Side-chain changes in a minibinder against a DUF1858 domain-containing protein

This site on a DUF1858 domain-containing protein poses a problem of mixed chemistry. Arginines and lysines share a largely helical surface with an aspartate, small polar groups and exposed hydrophobic side chains, and a binder must cover that surface while compensating for the water it displaces.

Target sequence: MTVYYTIMGYFPVLRRKMDAEFKRVGFKNIKEKRWFLNKVLGKAPYLSNMSIMEMERVISELQKYNNVSEIE

Starting design, a 94-residue minibinder: SVISQLEDDIAELKELENNPKATEIIFKIGMASLHSIQYALLQAKGNPKKSKELRKLIKNMQKLLANFKKIPKEAPKLFMKELRKAVKVLKKNQ

Here is the predicted structure of the unmutated complex.
């Protein structure tokens, strides 16, 4: 597994997990995701510029919901 | 999914394509999207046509990223072009 260690680093893993959680909850586009980032983090960073801690916080908050309609 | 990640990357590059102060973020998006395409290549094992197309796109992205300092104003559009091709390759056999 040596060839792909860079794609198995922690950032790509969290990015995929966060993407999967957004999809599971029902977020459809980047504008909706940015709205939720702002709600949770107080700012809406570009997804590829998020820190590990920011992604972990957003994932944790997404896991509280089964559907985007529950959030409002 | 890799398609969803790439579409998010394209959307963010579109927002930043005319922002001269966003070069660091643009580079980070390029790197993240390259990693996503590389992950898609792992998932395409057993499909030689899809694998060949993804390897070409990976090489193109690697060249763009290696030359990023020379093309910072052009890079967002060039990244978006390659990412749109990657999305097409990935959707072709869904």
């Amino acid at each position: 597994m040596t060839v792909y260690y860079t794609i198995m680093g922690y950032f790509p893993v969290l990015r995929r997990k966060m993407d999967a959680e957004f999809k599971r909850v029902g977020f459809k586009n980047i504008k909706e995701k940015r709205w939720f980032l702002n709600k949770v983090l107080g700012k809406a960073p570009y997804l590829s510029n998020m820190s590990i801690m920011e992604m972990e916080r957003v994932i944790s908050e997404l896991q509280k919901y089964n559907n985007v309609s529950e959030i409002e | 999914s890799v398609i969803s990640q790439l579409e998010d990357d394209i959307a963010e590059l579109k927002e930043l394509e005319n922002n001269p102060k966003a070069t660091e973020i643009i580079f980070k998006i390029g790197m993240a999207s390259l990693h996503s395409i590389q992950y898609a290549l792992l998932q395409a094992k057993g499909n030689p046509k899809k694998s060949k197309e993804l390897r070409k796109l990976i090489k193109n992205m690697q060249k763009l990223l290696a030359n990023f300092k020379k093309i910072p104003k052009e890079a967002p559009k060039l990244f978006m072009k390659e990412l749109r091709k990657a999305v097409k390759v990935l959707k072709k056999n869904q």

All structures and binding outcomes here are computed, and none comes from an experiment. The binder meets the target through its first two helices. Each variant is made from the reference, the best design so far, and its mutations are kept only if it improves on that design. Mutations always refer to the binder.

The first variant combines E12Q, E15A and A32F. Both glutamates form salt bridges with target R34, binder E12 also touches target I30, Y46 and L47, and the backbone of binder A32 hydrogen-bonds to target R15. The result is a far poorer predicted binder. It cannot be placed reliably on the target. Lost charge pairing or the bulky phenylalanine could be responsible, but their effects are not separated.

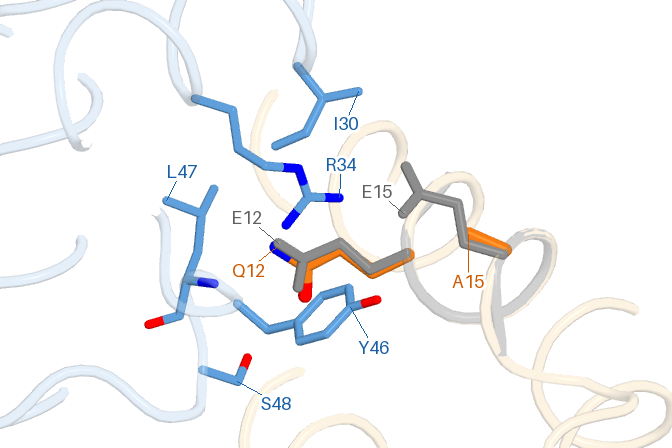
E12Q and E15A laid onto the reference pose, with old side chains in gray, new ones in orange and target I30, R34, Y46, L47 and S48 in blue. Here and below, any dashes link polar atoms that lie close in one sampled model; the discussion ignores those that don't recur across predictions.

D8W replaces a helix 1 aspartate that pairs with target K33 and rests against I30 and L47, close to the like charge of target D19. This variant is a much poorer predicted binder. No dependable pose emerges, which suggests that the indole is too large or that the salt bridge outweighs the nearby repulsion.

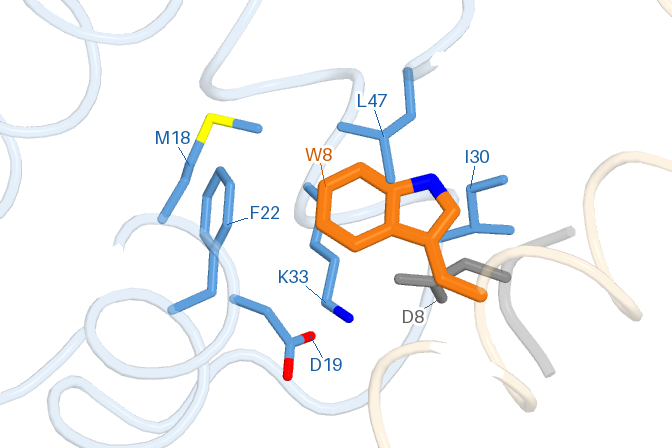
D8W among target D19, F22, I30, K33 and L47.

I25H alters a helix 2 residue that lies against target Y46, and it gives a poorer predicted binder. The histidine still meets that ring, reaches target N49 and hydrogen-bonds to S48, while binder D8 loses target I30. The added polar contacts may not repay the cost of desolvating the histidine.

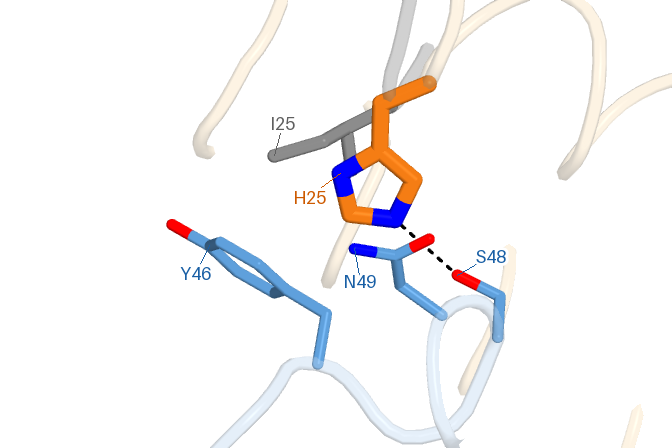
I25H beside target Y46, S48 and N49.

H35N shortens a helix 2 side chain that touches target I7. The variant is a far better predicted binder and becomes the reference. The asparagine settles against target P12, while the contacts of binder I29 with target S48 and binder A32 with target R15 fade. A compact amide may fit here more easily than a ring, although the contacts alone do not explain so large a gain.

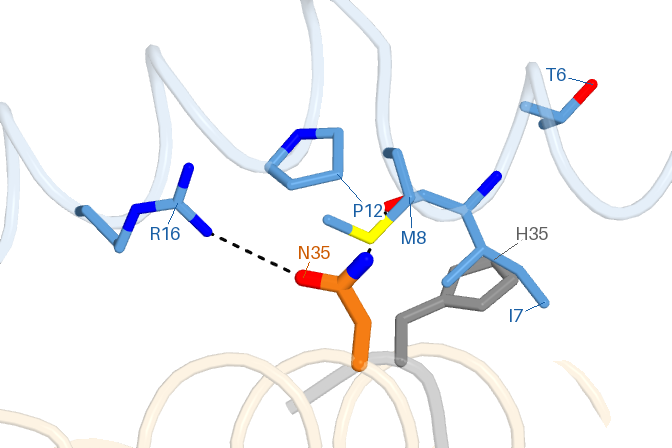
H35N near target T6, I7 and P12.

S4E replaces a helix 1 serine that hydrogen-bonds to target D19. It yields a poorer predicted binder. The glutamate finds a salt bridge with target K23, but binder S1 loses its bond to target D19 and binder Q5 leaves target R16. A small hydroxyl probably suits the neighboring aspartate better than another acid does.

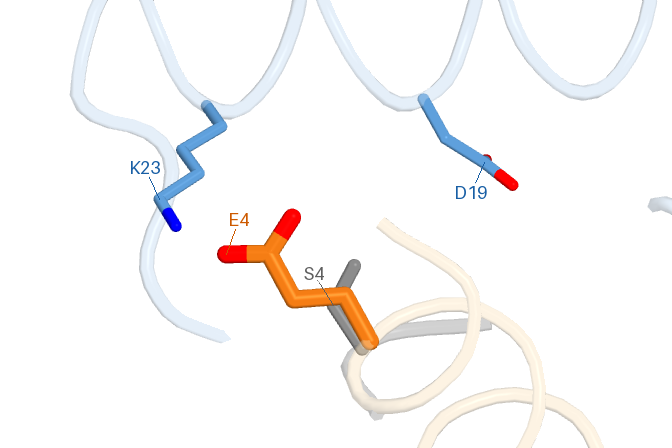
S4E with target D19 and K23.

E15Q removes the charge from a helix 1 glutamate that pairs with target R34 and both touches and hydrogen-bonds to Y46. The outcome is a poorer predicted binder. The glutamine only grazes these partners, and since its size is nearly the same, the charge is the likely difference.

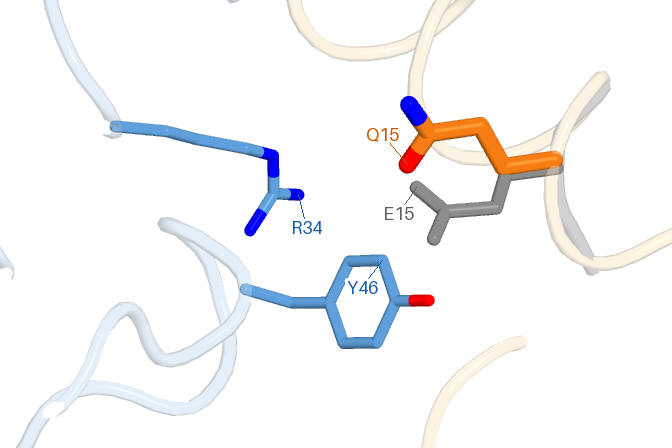
E15Q with target R34 and Y46.

D8L, L16M and Y39R are introduced together. In the reference, binder D8 pairs with target K33, binder L16 touches target Y46, and binder Y39 lies along target R16. The combination is a far poorer predicted binder. Its pose is uncertain. Removing a salt bridge and setting arginine against arginine are both plausible causes.

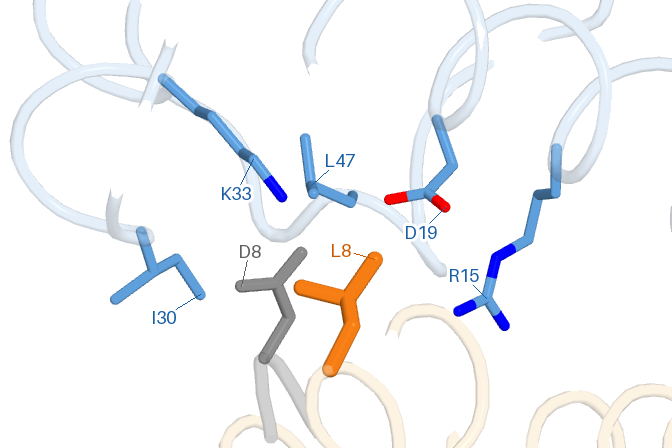
D8L among target D19, I30, K33 and L47.

Q5Y, N35L and Y39Q change the binder residues that touch, respectively, target R16 and D19, target P12, and target R16. This is a much poorer predicted binder. With no trustworthy pose to inspect, the loss cannot be traced to any one mutation.

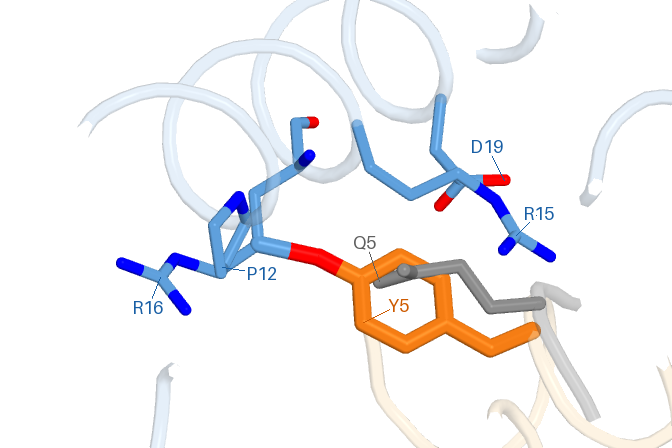
Q5Y near target P12, R15, R16 and D19.

D8E, L16E and I29Q lengthen the acid paired with target K33, put a charge against target Y46, and replace an isoleucine that brushes target S48. Together they make a far poorer predicted binder. No reliable placement is found. Keeping the charge at binder position 8 is not enough in this combination, though any of the mutations may be at fault.

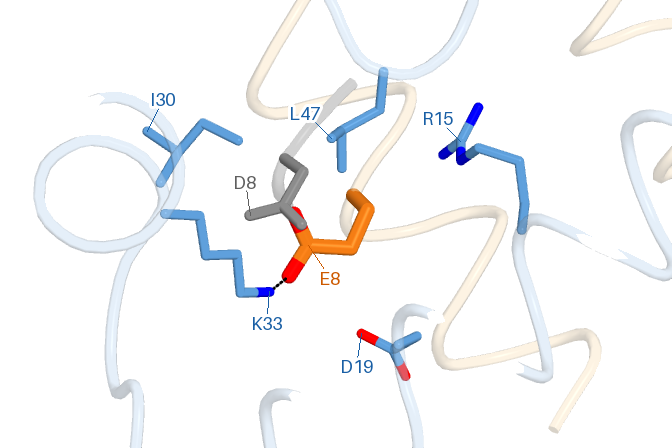
D8E among target D19, I30, K33 and L47.

L16Y puts an aromatic ring where a helix 1 leucine meets target Y46. The variant is a far poorer predicted binder. The tyrosine keeps that contact, but binder I25 loses it, and binder D8 no longer nestles against target I30 and K33. Despite new hydrogen bonds elsewhere, the larger ring appears to disturb the surrounding fit.

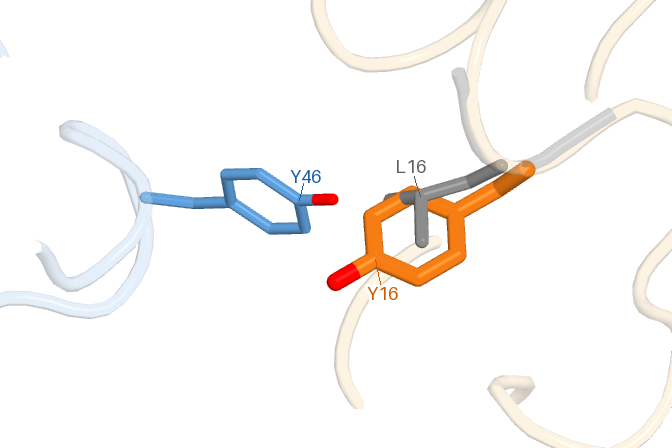
L16Y beside target Y46.

N35W enlarges the residue resting on target P12, and a much poorer predicted binder results. The tryptophan touches target F11 as well as P12, so lost contact does not explain the decline. As with the original histidine, a bulky ring may be hard to accommodate.

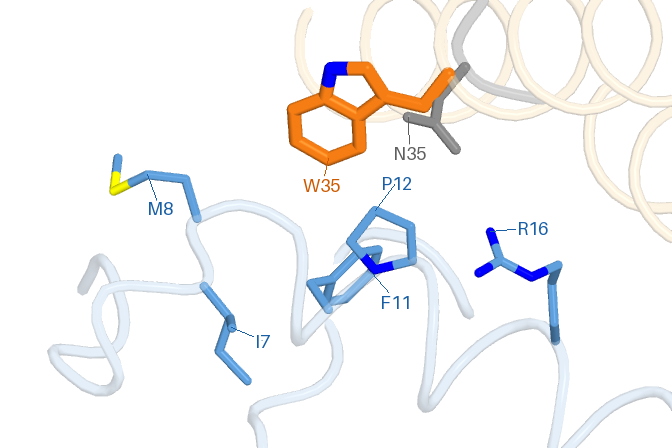
N35W near target I7, F11 and P12.

L16E, now alone, replaces the leucine against target Y46 with an acid. It is a poorer predicted binder than the reference. The glutamate stays on the ring and adds a hydrogen bond to it, and binder L42 reaches target I7. Partly burying a carboxylate probably costs more than such contacts return.

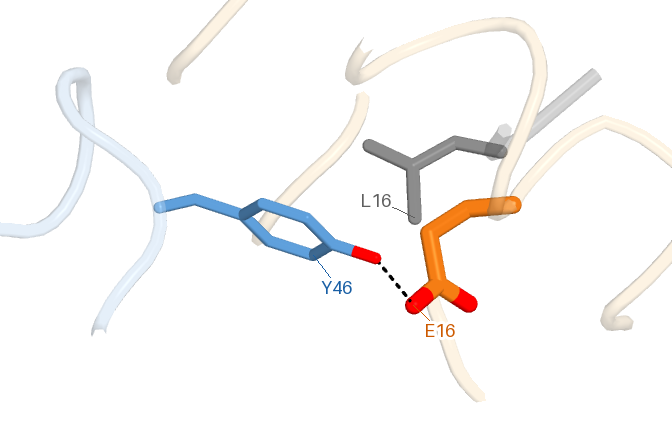
L16E beside target Y46.

D9G removes the helix 1 side chain that forms a salt bridge with target R15. This produces a far poorer predicted binder. The glycine has no lasting contact with the target, and binder Q5 loses target R16. Both the missing charge and a more flexible helix could contribute.

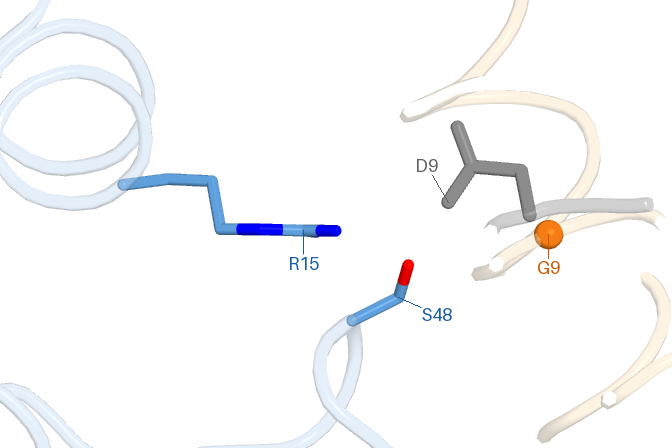
D9G with target R15 and S48.

L16V and I25S shrink the residues that lie against target Y46, while N35H restores histidine at the position touching target P12. The variant is a much poorer predicted binder. Its pose shifts: the valine and serine still reach target Y46, the serine hydrogen-bonds to target N49, and the histidine merely skims target T2. Reversing H35N probably contributes, given its earlier effect, but the other mutations may matter too.

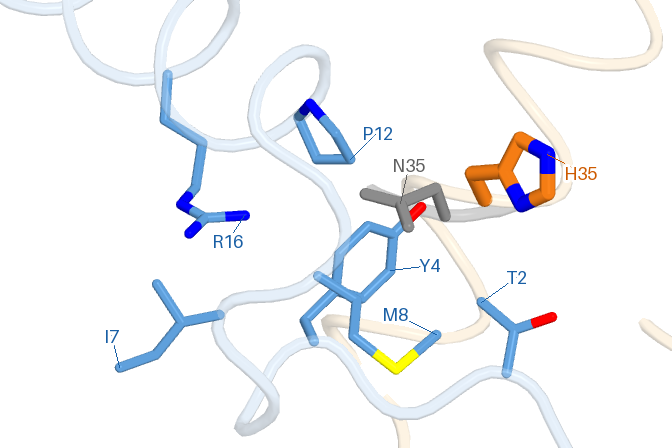
N35H near target T2, I7 and P12.

Q5M exchanges a helix 1 glutamine lying against target R16 and D19 for a nonpolar chain of similar length. It gives a better predicted binder, which becomes the reference and also carries H35N. The methionine keeps those contacts and extends to target R15. It plausibly suits the aliphatic stems of the arginines, with no amide to desolvate.

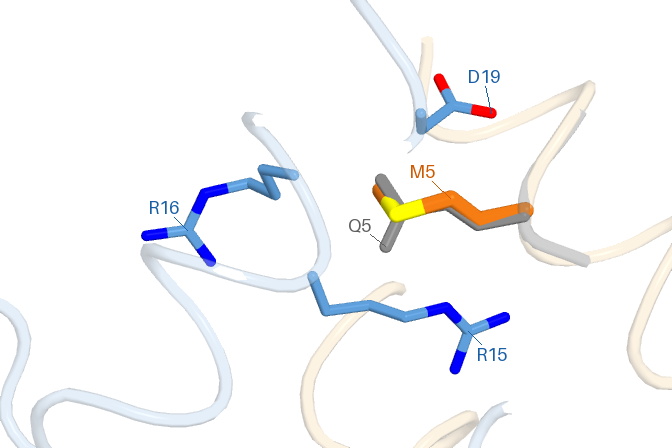
Q5M with target R15, R16 and D19.

K21D, A32D and K50L come as a set. Binder A32, in helix 2, lightly touches target R15 and S48, whereas the lysines, in a loop and in helix 3, have no persistent target contact. The variant is a better predicted binder, and all three mutations enter the reference. Binder D32 forms a salt bridge with target R15 and a hydrogen bond with S48, while the other new residues remain off the interface. A32D is thus the likeliest contributor, although no variant isolates it.

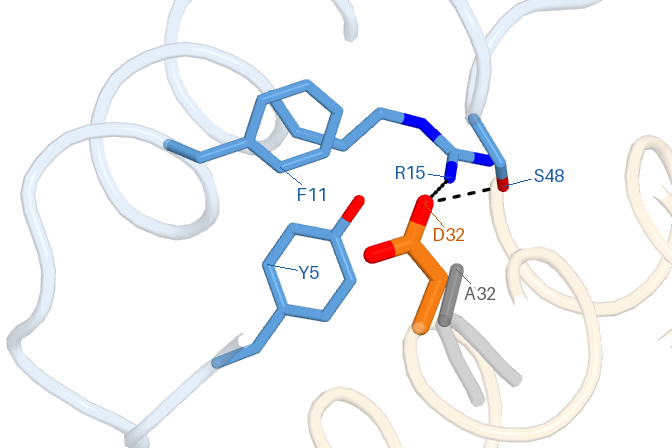
A32D among target Y5, F11, R15 and S48.

Y39A strips away the helix 2 ring that lies along target R16. The result is a poorer predicted binder. The alanine makes no stable contact, binder N35 loses a hydrogen bond to the backbone of target T6, and binder L42 leaves target I7. The ring may both cover the arginine and steady neighboring contacts.

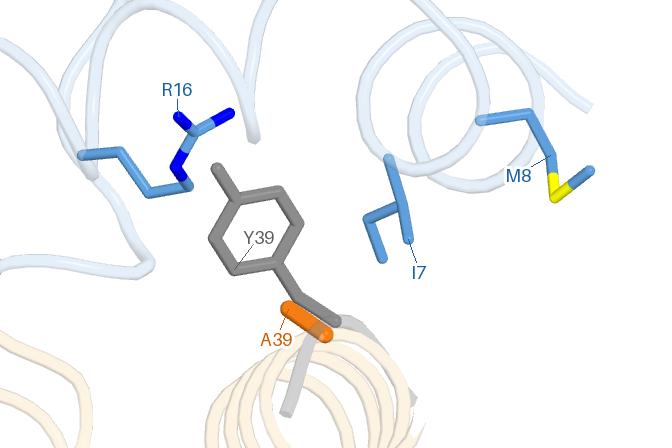
Y39A near target I7, M8 and R16.

F27L changes a helix 2 residue with no sustained target contact. The variant is a comparable predicted binder, and the reference is retained. The leucine likewise stays clear of the target, which probably accounts for the tolerance.

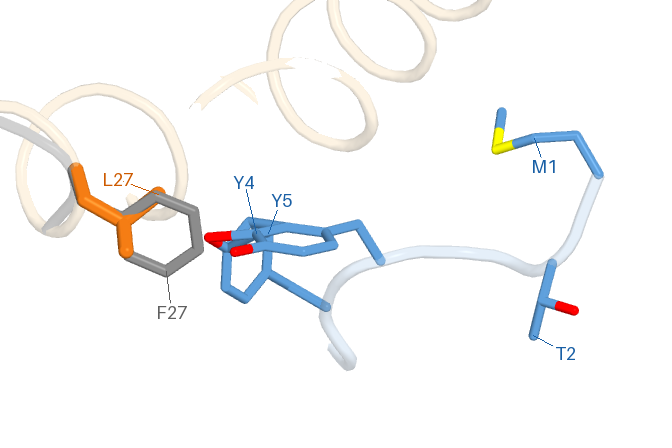
F27L with target M1, T2, Y4 and Y5.

M5Q, T23P and N35S are combined. Binder M5 lies against target R15, R16 and D19, binder T23 has no regular target partner, and binder N35 bonds to the backbone of target T6 while touching I7 and P12. This is a poorer predicted binder. The glutamine keeps a backbone hydrogen bond to target R15 but no longer lies against it, and the serine scarcely reaches the asparagine's partners. The proline, itself off the interface, may perturb helix 2, where binder I25 loses target S48 and N49. The individual effects are unresolved.

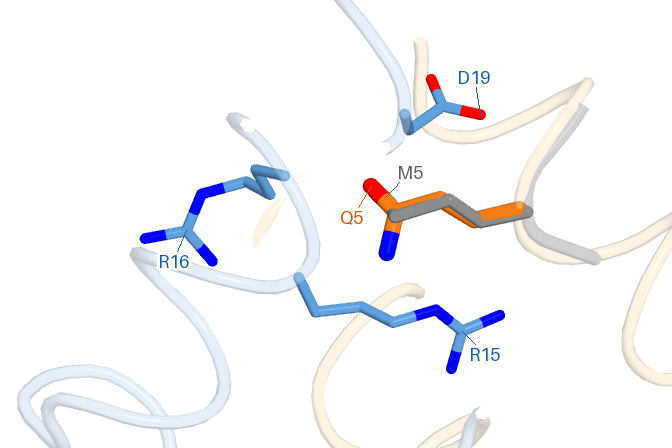
M5Q with target R15, R16 and D19.

The best design overall carries Q5M, K21D, A32D, H35N and K50L. It is a far better predicted binder than the starting design, and its interface is modelled with confidence.

Final sequence: SVISMLEDDIAELKELENNPDATEIIFKIGMDSLNSIQYALLQAKGNPKLSKELRKLIKNMQKLLANFKKIPKEAPKLFMKELRKAVKVLKKNQ

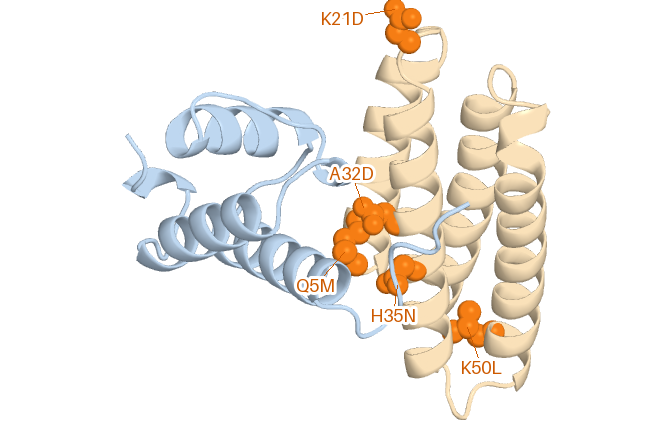
The final complex, with the target in pale blue, the binder in pale orange and the side chains that differ from the start as orange spheres.

For this target, the predictions favor acids facing the basic residues: binder D8 at target K33, binder D9 and probably D32 at target R15, and binder E12 and E15 near target R34 and Y46. The evidence for binder E12 and D32 comes only from contacts and combined mutations. Nonpolar contact is best supplied by aliphatic binder L16 and I25 against target Y46, binder M5 along target R15 and R16, and aromatic binder Y39 on target R16. Compact, neutral polar groups are preferred at binder S4, beside target D19, and binder N35, beside target T6, I7 and P12.

The predictions disfavor removing the interface acids, placing bulky rings at binder positions 8, 16 or 35, adding an acid at 4 or 16, making 25 polar, and truncating 39. An added hydrogen bond or salt bridge does not by itself improve predicted binding when it replaces a side chain that already fits.